Designing a nanobody against a thioredoxin-like fold protein

The target is a thioredoxin-like fold domain-containing protein from Salipaludibacillus.

Target sequence, possibly a single domain: MDVKIYINSTINSKLFEKRVSDVMDQLGLQAEFISVDHSKASSQHPFYTPALYIDGNLISSGKVLSKEEILKCFL

Starting nanobody, numbered sequentially rather than by an antibody scheme: EVQLVESGGGVVQPGGSLRLSCAASGSIPGILIQAWYRQAPGKQRELVALIRSSGSIYSADSVKGRFTISRVNAKDTVYLQMNSLRPEDTALYYCYMLAYYDGEYPVYWGQGTLVTVSS

Backbone model:
């Protein structure tokens, strides 16, 4: 199962990173965390951060999901 | 206290088959995910296969077409059918379950059953 998280240096991205890490530990999975340090207007990615991809599918963009919301993406 | 108990591990030749079983010692209400993980010596534990309450299945690329996860209706029992076994499948295999109960998401791990694929 391929889990990718796109984040920047904002507090919201750090909160999201922590929440995703906690859910990954609970599920016994690992996620790839990818840092982006630019606005969406100049981004190499056409989506807003933080962003969550599962098996290449964009699940969420521009939202700081709760741990429960993140977990539900895998149910 | 509910515990998961794996069985069916053993020594088998390359190309052989084994079926792993996992039973809960009691009822686990609200099961959402049932899965098999494995850990080879000196490696990190990895997800092998999982089945969701919906019946949808995930299998790791390394085992697709060879391993099949299944479950028995009316029981908290899960199986892993392992065919065309290879030496790299040698590992301790763990049963895992995730449930939802009283606002919490309890996790259950078994103690593991050893699978050795050796000529």
């Amino acid at each position: 199962m391929d889990v990718k998280i796109y984040i920047n240096s904002t507090i919201n991205s750090k909160l999201f990173e922590k929440r995703v890490s906690d859910v990954m530990d609970q599920l016994g999975l690992q996620a790839e965390f990818i840092s982006v340090d630019h606005s969406k207007a100049s981004s190499q990615h056409p989506f807003y951060t933080p962003a969550l991809y599962i098996d290449g599918n964009l699940i969420s963009s521009g939202k700081v999901l709760s741990k429960e919301e993140i977990l539900k993406c895998f149910l | 206290e509910v515990q998961l108990v794996e069985s069916g591990g053993g020594v088998v030749q390359p190309g052989g088959s084994l079926r792993l079983s996992c039973a809960a010692s009691g009822s686990i209400p609200g099961i959402l995910i049932q899965a098999w993980y494995r850990q080879a010596p000196g490696k990190q534990r990895e997800l092998v296969a999982l089945i969701r309450s919906s019946g949808s299945i995930y299998s790791a690329d390394s085992v697709k077409g060879r391993f099949t996860i299944s479950r028995v209706n009316a029981k908290d029992t899960v199986y892993l059918q392992m065919n065309s076994l290879r030496p790299e499948d040698t590992a301790l295999y763990y049963c895992y379950m995730l449930a939802y109960y009283d606002g919490e998401y309890p996790v259950y791990w078994g103690q593991g059953t050893l699978v050795t694929v050796s000529s």

All structures and mutation effects here come from calculation, not from experiment.

Q: What happens when the starting nanobody receives L50Y in CDR2 and Y105F in CDR3?

A: Predicted affinity falls sharply. The binder's L50 has no stable contact, while Y105 hydrogen-bonds to target E68 and, through its backbone, Q26. The variant adds bulk at one site, removes a hydroxyl at the other and cannot be placed reliably on the target. Either mutation could be responsible.

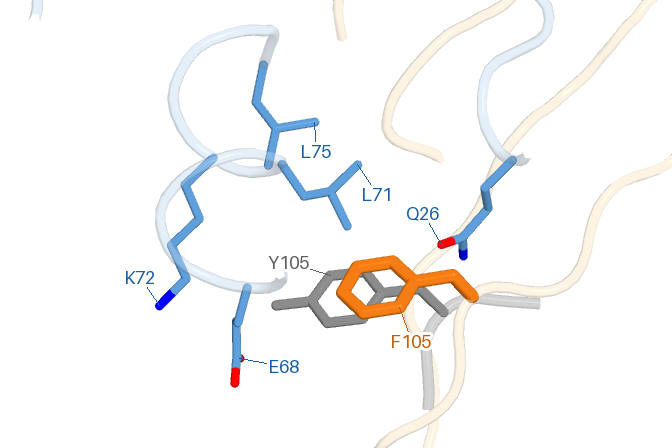
Y105F near target Q26, E68 and L71, with the old side chain in gray, the new one in orange and target residues in blue. Dashes in these pictures mark polar contacts in a single prediction; some don't hold up in repeat predictions, and the text doesn't count them.

Q: How about I33L in CDR1 with Y58S in CDR2?

A: The pair is computed to be unfavorable. Leucine rests against target L75 just as isoleucine does. Serine, however, only grazes target M1, where the longer tyrosine both packs and hydrogen-bonds to the backbone. The binder's Y105 also loses its backbone hydrogen bond to target Q26, and these losses may explain the decline.

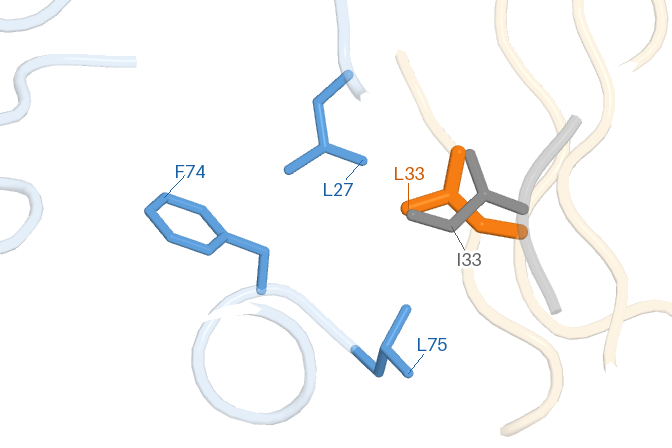
I33L beside target L27, F74 and L75.

Q: What do L50M and Y105E do?

A: The calculation strongly disfavors them, and no dependable binding mode emerges. Glutamate replaces a ring that lies against target E68 and L71 with a negative charge. Repulsion from E68 is plausible, though the methionine's effect cannot be separated out.

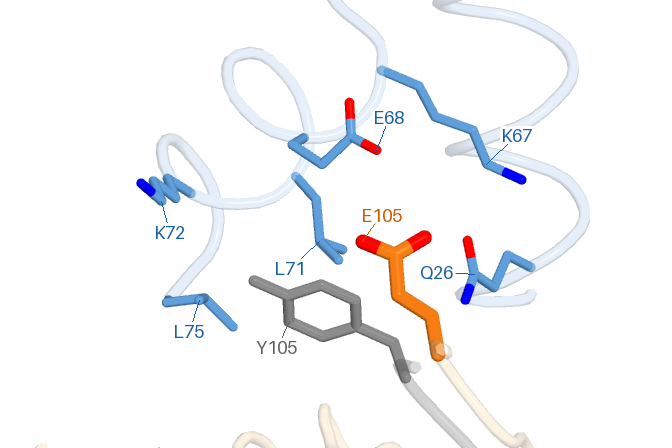
Y105E among target Q26, K67, E68, L71 and K72.

Q: What if CDR1 takes I31L and Q34E?

A: Predicted affinity falls a long way. Neither original residue touches the target consistently, and the variant's placement is uncertain, so the contacts do not explain the loss.

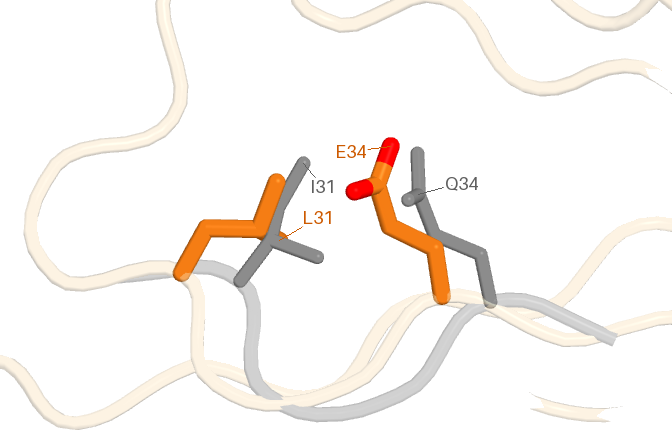
I31L and Q34E, with no target residue near enough to show.

Q: How does I33L fare alongside V107T in CDR3?

A: This variant is computed to be favorable and becomes the running best, carrying both mutations forward. The binder's L33 keeps the contact with target L75. Threonine, similar in size to valine but polar, settles against target Q26, which valine only brushes, and the binder's W109 now meets target G28. A polar neighbor may suit the glutamine, but neither mutation is tested alone.

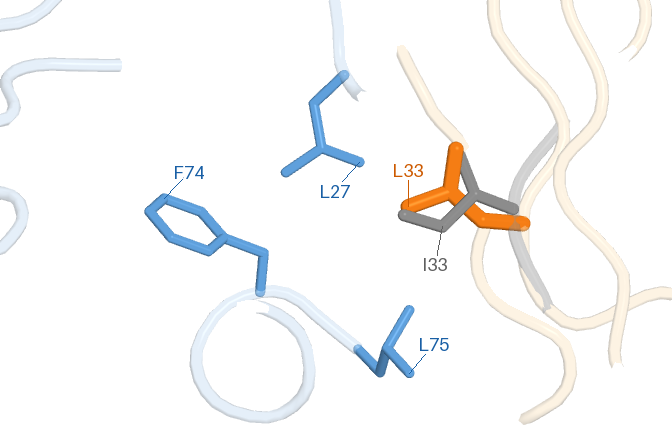
I33L with target L27, F74 and L75 around it.

Q: What comes of Y96L and Y101V, both in CDR3?

A: Predicted affinity is about unchanged, so the running best stays. Leucine gives up the tyrosine's hydrogen bond to the backbone of target Q26 and leans on target L27 instead. Meanwhile the binder's T107 trades packing against Q26 for a hydrogen bond, which may compensate. Binder position 101 has no lasting contact either way.

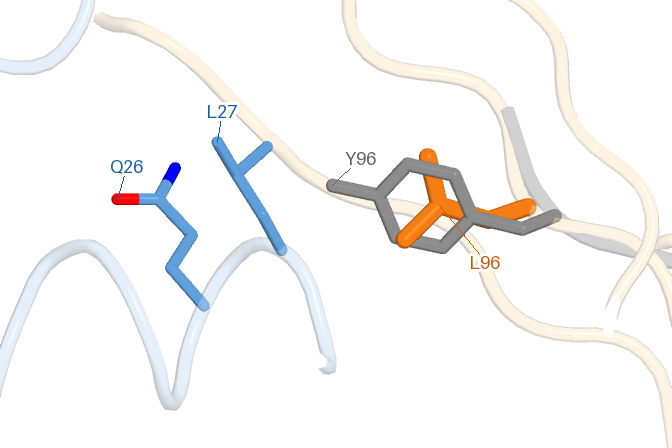
Y96L next to target Q26 and L27.

Q: And G103D with Y105F, in the same loop?

A: This combination is computed to be highly unfavorable. The binder's G103 has no regular target contact, but aspartate adds charge and restricts the backbone, while phenylalanine lacks the hydroxyl that bonds to target E68. Without a trustworthy model of the complex, the cause stays open.

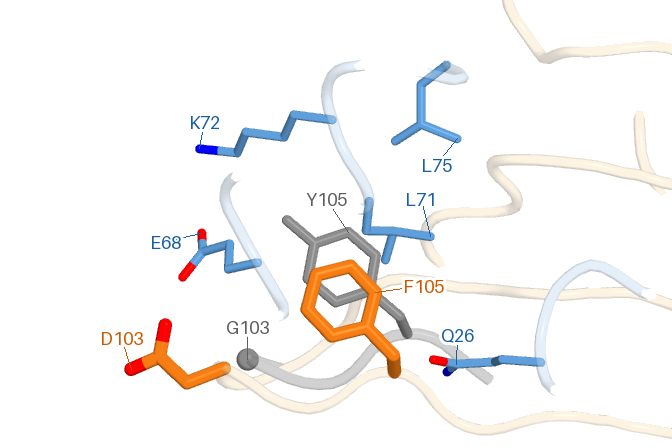
Y105F and G103D with target Q26, E68, L71, K72 and L75.

Q: What is the effect of L98F and A99S in CDR3?

A: Predicted affinity falls. The larger phenylalanine presses against target Q26, L27, L71 and L75, all of which leucine only skims, while binder position 99 remains without stable contacts. The binder's T107 loses its packing against Q26, so the ring may be crowding its neighbors. Added contact does not guarantee a better design.

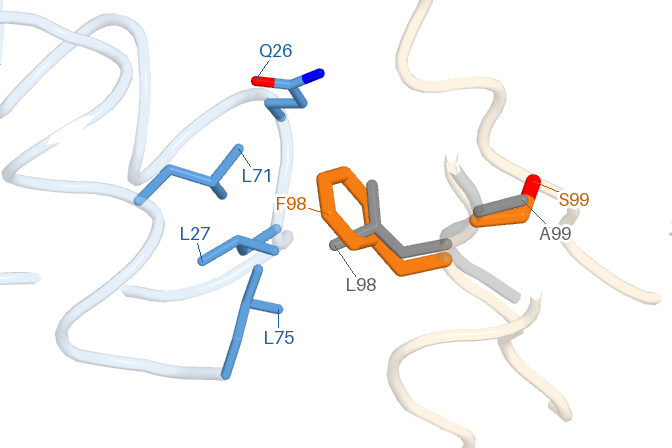
L98F and A99S near target Q26, L27, L71 and L75.

Q: How does the nanobody respond to R52F in CDR2 with Y96I?

A: The variant is heavily disfavored by the calculation and finds no convincing position on the target. The binder's R52 and Y96 hydrogen-bond to the target backbone at F74 and Q26, respectively. Neither hydrophobic replacement can do that with its side chain, which may contribute.

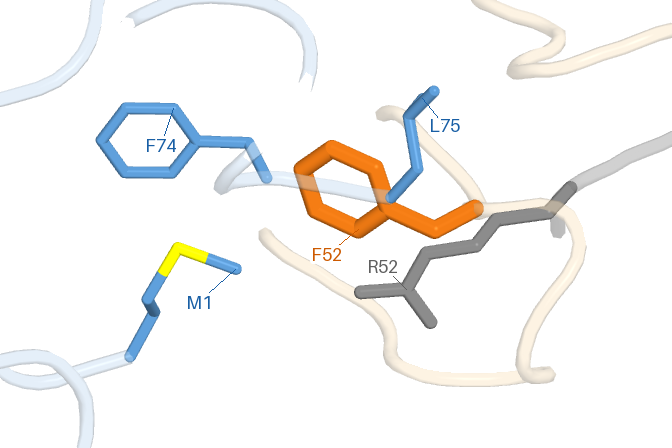
R52F beside target M1, F74 and L75.

Q: What about Y96M with Y105V?

A: The calculation disfavors this pair. Methionine loses the hydrogen bond to target Q26 and hardly reaches L27. Valine keeps its position's backbone bond to Q26 and contact with target L71, but lets go of E68. The binder's T107 also stops packing against Q26, suggesting that CDR3 fits less snugly.

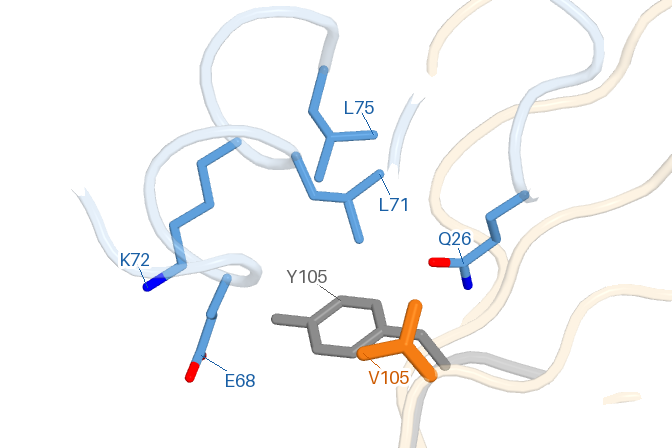
Y105V facing target Q26, E68 and L71.

Q: Where do Y58I and Y105N lead?

A: Predicted affinity drops steeply, and the complex cannot be modelled with confidence. The binder loses aromatic rings that cover target M1 on one side and E68 and L71 on the other. Smaller side chains probably struggle to cover the same surfaces.

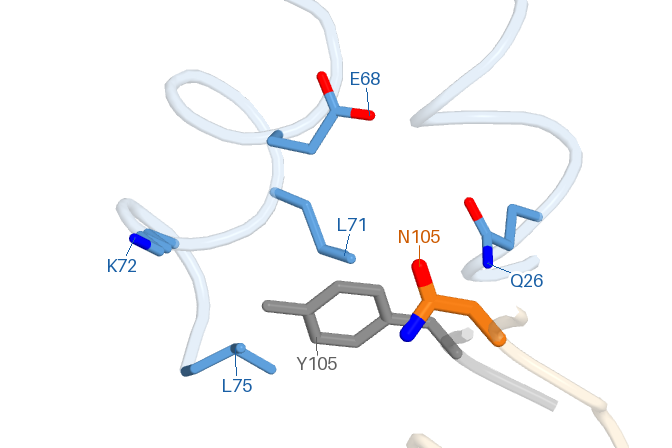
Y105N near target Q26, E68, L71 and L75.

Q: What changes with L32K and Q34S in CDR1?

A: The pair is computed to be roughly neutral and is not kept. Lysine lies against target L75 as leucine does, presumably using its hydrocarbon stem, and binder position 34 still has no firm contact. The binder's L98 and Y105 gain packing against L75, and its framework Q44 gains a hydrogen bond to target Q30, without a clear net benefit.

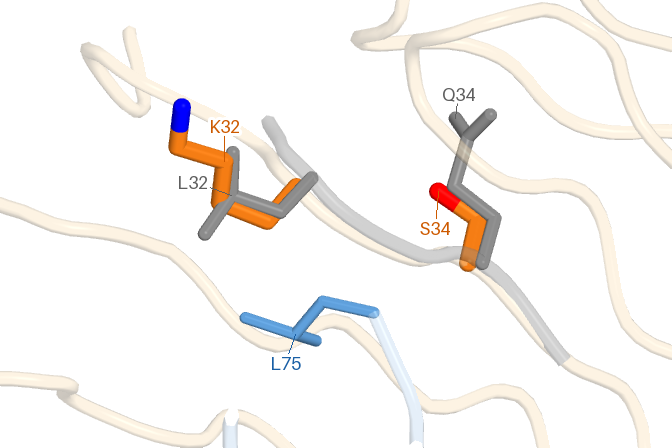
L32K and Q34S with target L75.

Q: What happens when R52I accompanies Y96L?

A: The result is computed to be very unfavorable. Isoleucine still touches target L75 but loses the arginine's hydrogen bond to the F74 backbone. Leucine merely brushes target Q26 and L27, although the binder's T107 again gains a bond to Q26. Since Y96L is tolerated alongside Y101V, losing the arginine is the likelier cause.

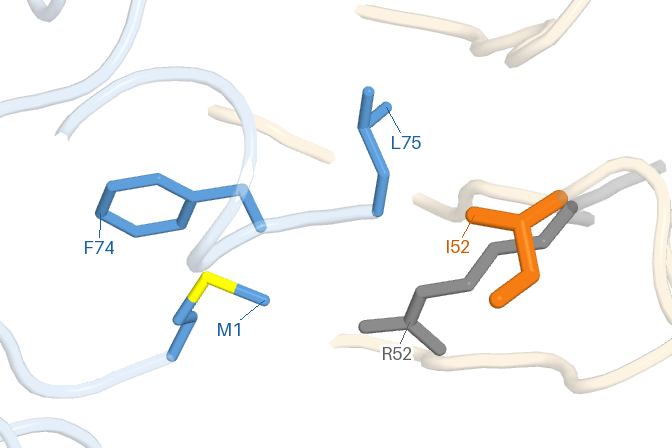
R52I near target M1, F74 and L75.

Q: How do L98I and T107K perform?

A: They are strongly disfavored by the calculation, leaving no reliable bound arrangement. Isoleucine branches closer to the backbone beside the target's L27, L71 and L75, while lysine puts a long, charged chain where threonine meets target Q26. Either could spoil the fit.

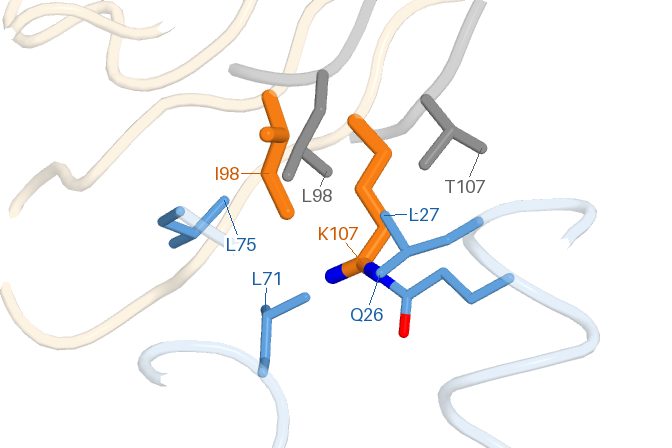
L98I and T107K beside target Q26, L27, L71 and L75.

Q: What follows from L32F and Y96R?

A: A large fall in predicted affinity follows, and the binding geometry becomes uncertain. Phenylalanine adds bulk by target L75, and arginine brings a charge where tyrosine bonds to the backbone of target Q26. That charge may sit poorly beside the target's hydrophobic L27, though its effect is not isolated.

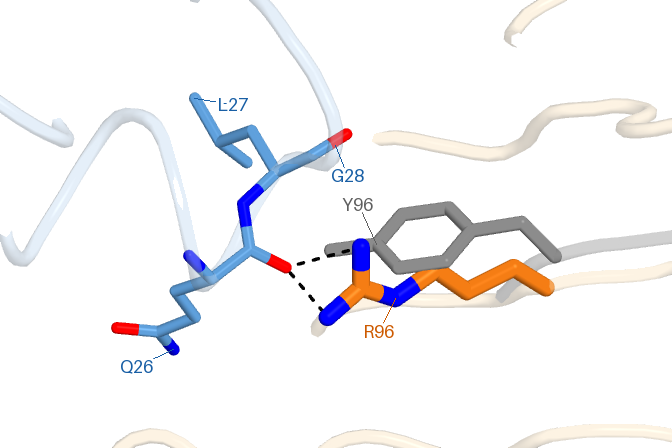
Y96R next to target Q26, L27 and G28.

Q: What if CDR2 takes L50G and R52M?

A: The calculation disfavors this variant by a wide margin and yields no credible complex. Glycine removes a side chain that lightly touches target M1 and may loosen the binder's strand. Methionine is long like arginine, but cannot replace its hydrogen bond to the target's F74 backbone.

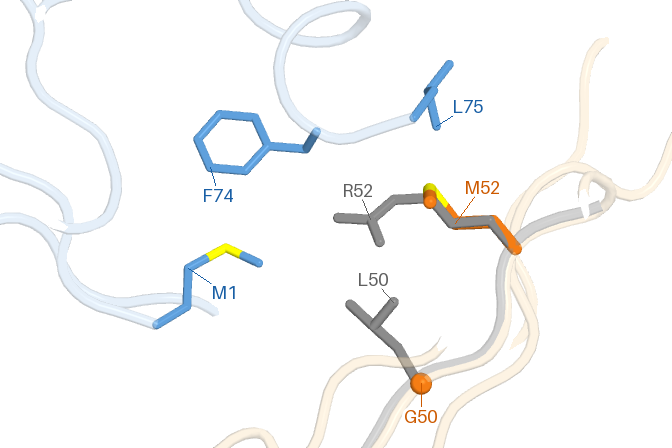
R52M and L50G laid onto the earlier design's pose, with target M1, F74 and L75.

Q: How does I31E in CDR1 combine with Y105F?

A: Predicted affinity rises, and both mutations join the running best. Where isoleucine has no stable contact, glutamate forms a salt bridge with target K72. Phenylalanine gives up the hydrogen bonds to target Q26 and E68 but lies across E68, L71, K72 and L75.

Other contacts shift too. The binder's R52 gains a hydrogen bond to the backbone of target C73, while its L47 and L50 meet target G28 and L29, respectively. In exchange, binder L32 leaves target L75, binder Y37 leaves target G28, and binder Y58 loses its bond to target M1. Because Y105F fares badly with other partners, the salt bridge may be what supports this arrangement.

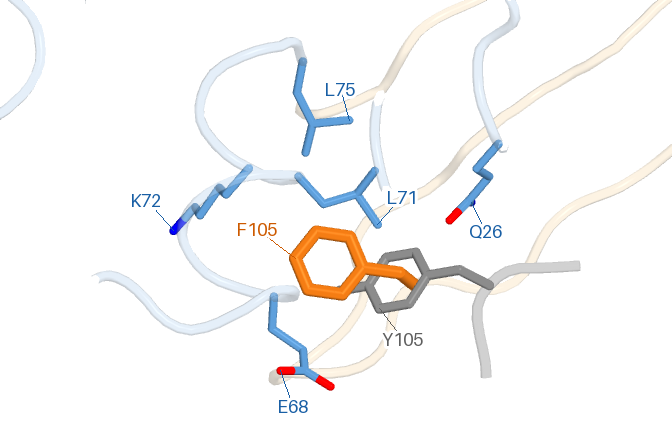
Y105F among target E68, L71, K72 and L75.

Q: What do R52K and L98A do?

A: They are computed to be markedly unfavorable, with no well-defined placement on the target. Lysine keeps the charge but lacks arginine's branched head, which bonds to the target backbone at C73 and F74. Alanine is probably too short to replace leucine against target L71 and L75. Both losses may matter.

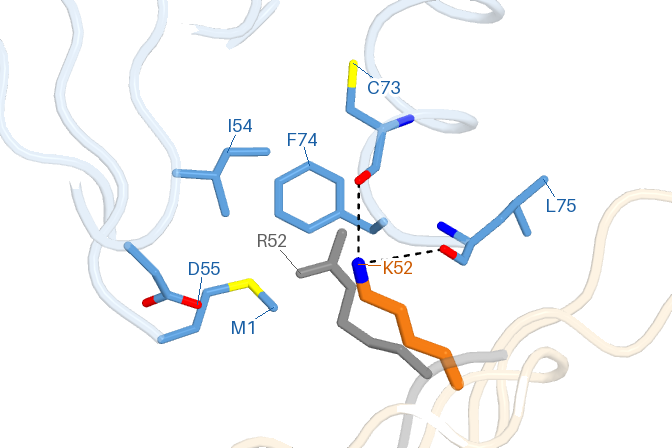
R52K near target M1, D55, C73, F74 and L75.

Q: What about E31I together with Y100F in CDR3?

A: Predicted affinity falls greatly, and the running best stands. Restoring isoleucine removes the charge that pairs with target K72, while Y100F takes the hydroxyl off a ring resting on target K72 and L75. This fits an important salt bridge, but the complex is too uncertain to inspect and Y100F may share the blame.

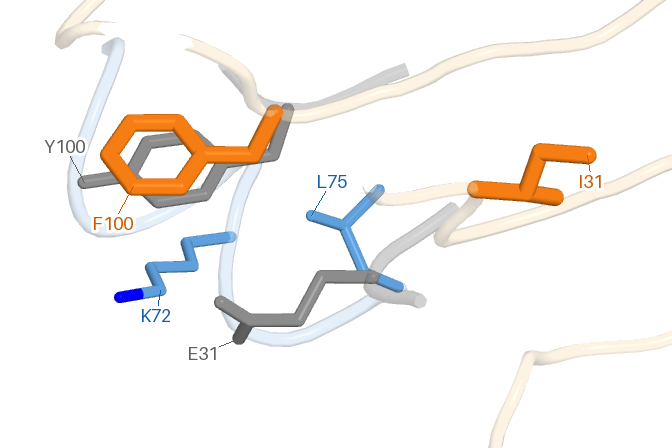
Y100F and E31I laid onto the earlier design's pose, with target K72 and L75.

The best design overall carries I31E, I33L, Y105F and V107T. The calculation favors it far above the starting nanobody, with moderate confidence in its modelled interface.

Final sequence: EVQLVESGGGVVQPGGSLRLSCAASGSIPGELLQAWYRQAPGKQRELVALIRSSGSIYSADSVKGRFTISRVNAKDTVYLQMNSLRPEDTALYYCYMLAYYDGEFPTYWGQGTLVTVSS

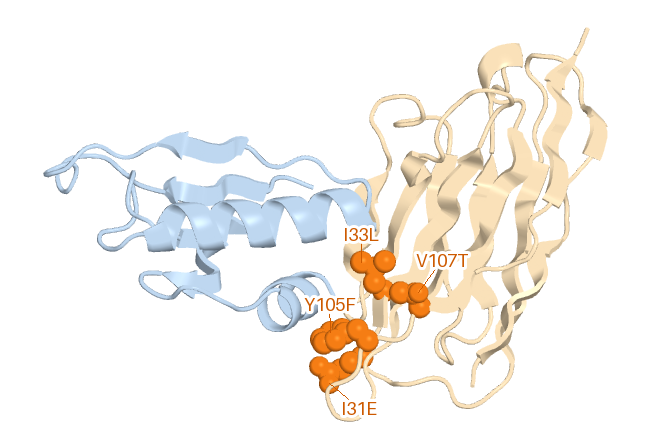
The final complex, with the target in pale blue, the binder in pale orange and side chains that differ from the start as orange spheres.

The predictions favor a binder that covers the target's L71 and L75 with hydrophobic side chains: leucines at binder positions 33 and 98, and aromatic rings at 100 and 105. Beside that patch, they favor glutamate at 31 opposite target K72, and phenylalanine at 105 is favored only in its company. The binder's L47, L50 and Y58 cover a second patch around target M1 and L29.

The target's exposed backbone appears to call for hydrogen-bond partners, with binder Y37 reaching L27 and binder R52 reaching C73 and F74. Every variant that replaces this arginine is strongly disfavored, even with lysine, although each also carries a second mutation.

With the same caution about paired mutations, the predictions argue against non-aromatic residues at binder positions 58 and 105, a different size or shape at 98, and a positive charge at 96 or 107. They favor keeping R52, the acid at 31 and closely fitted leucines and rings around target L75.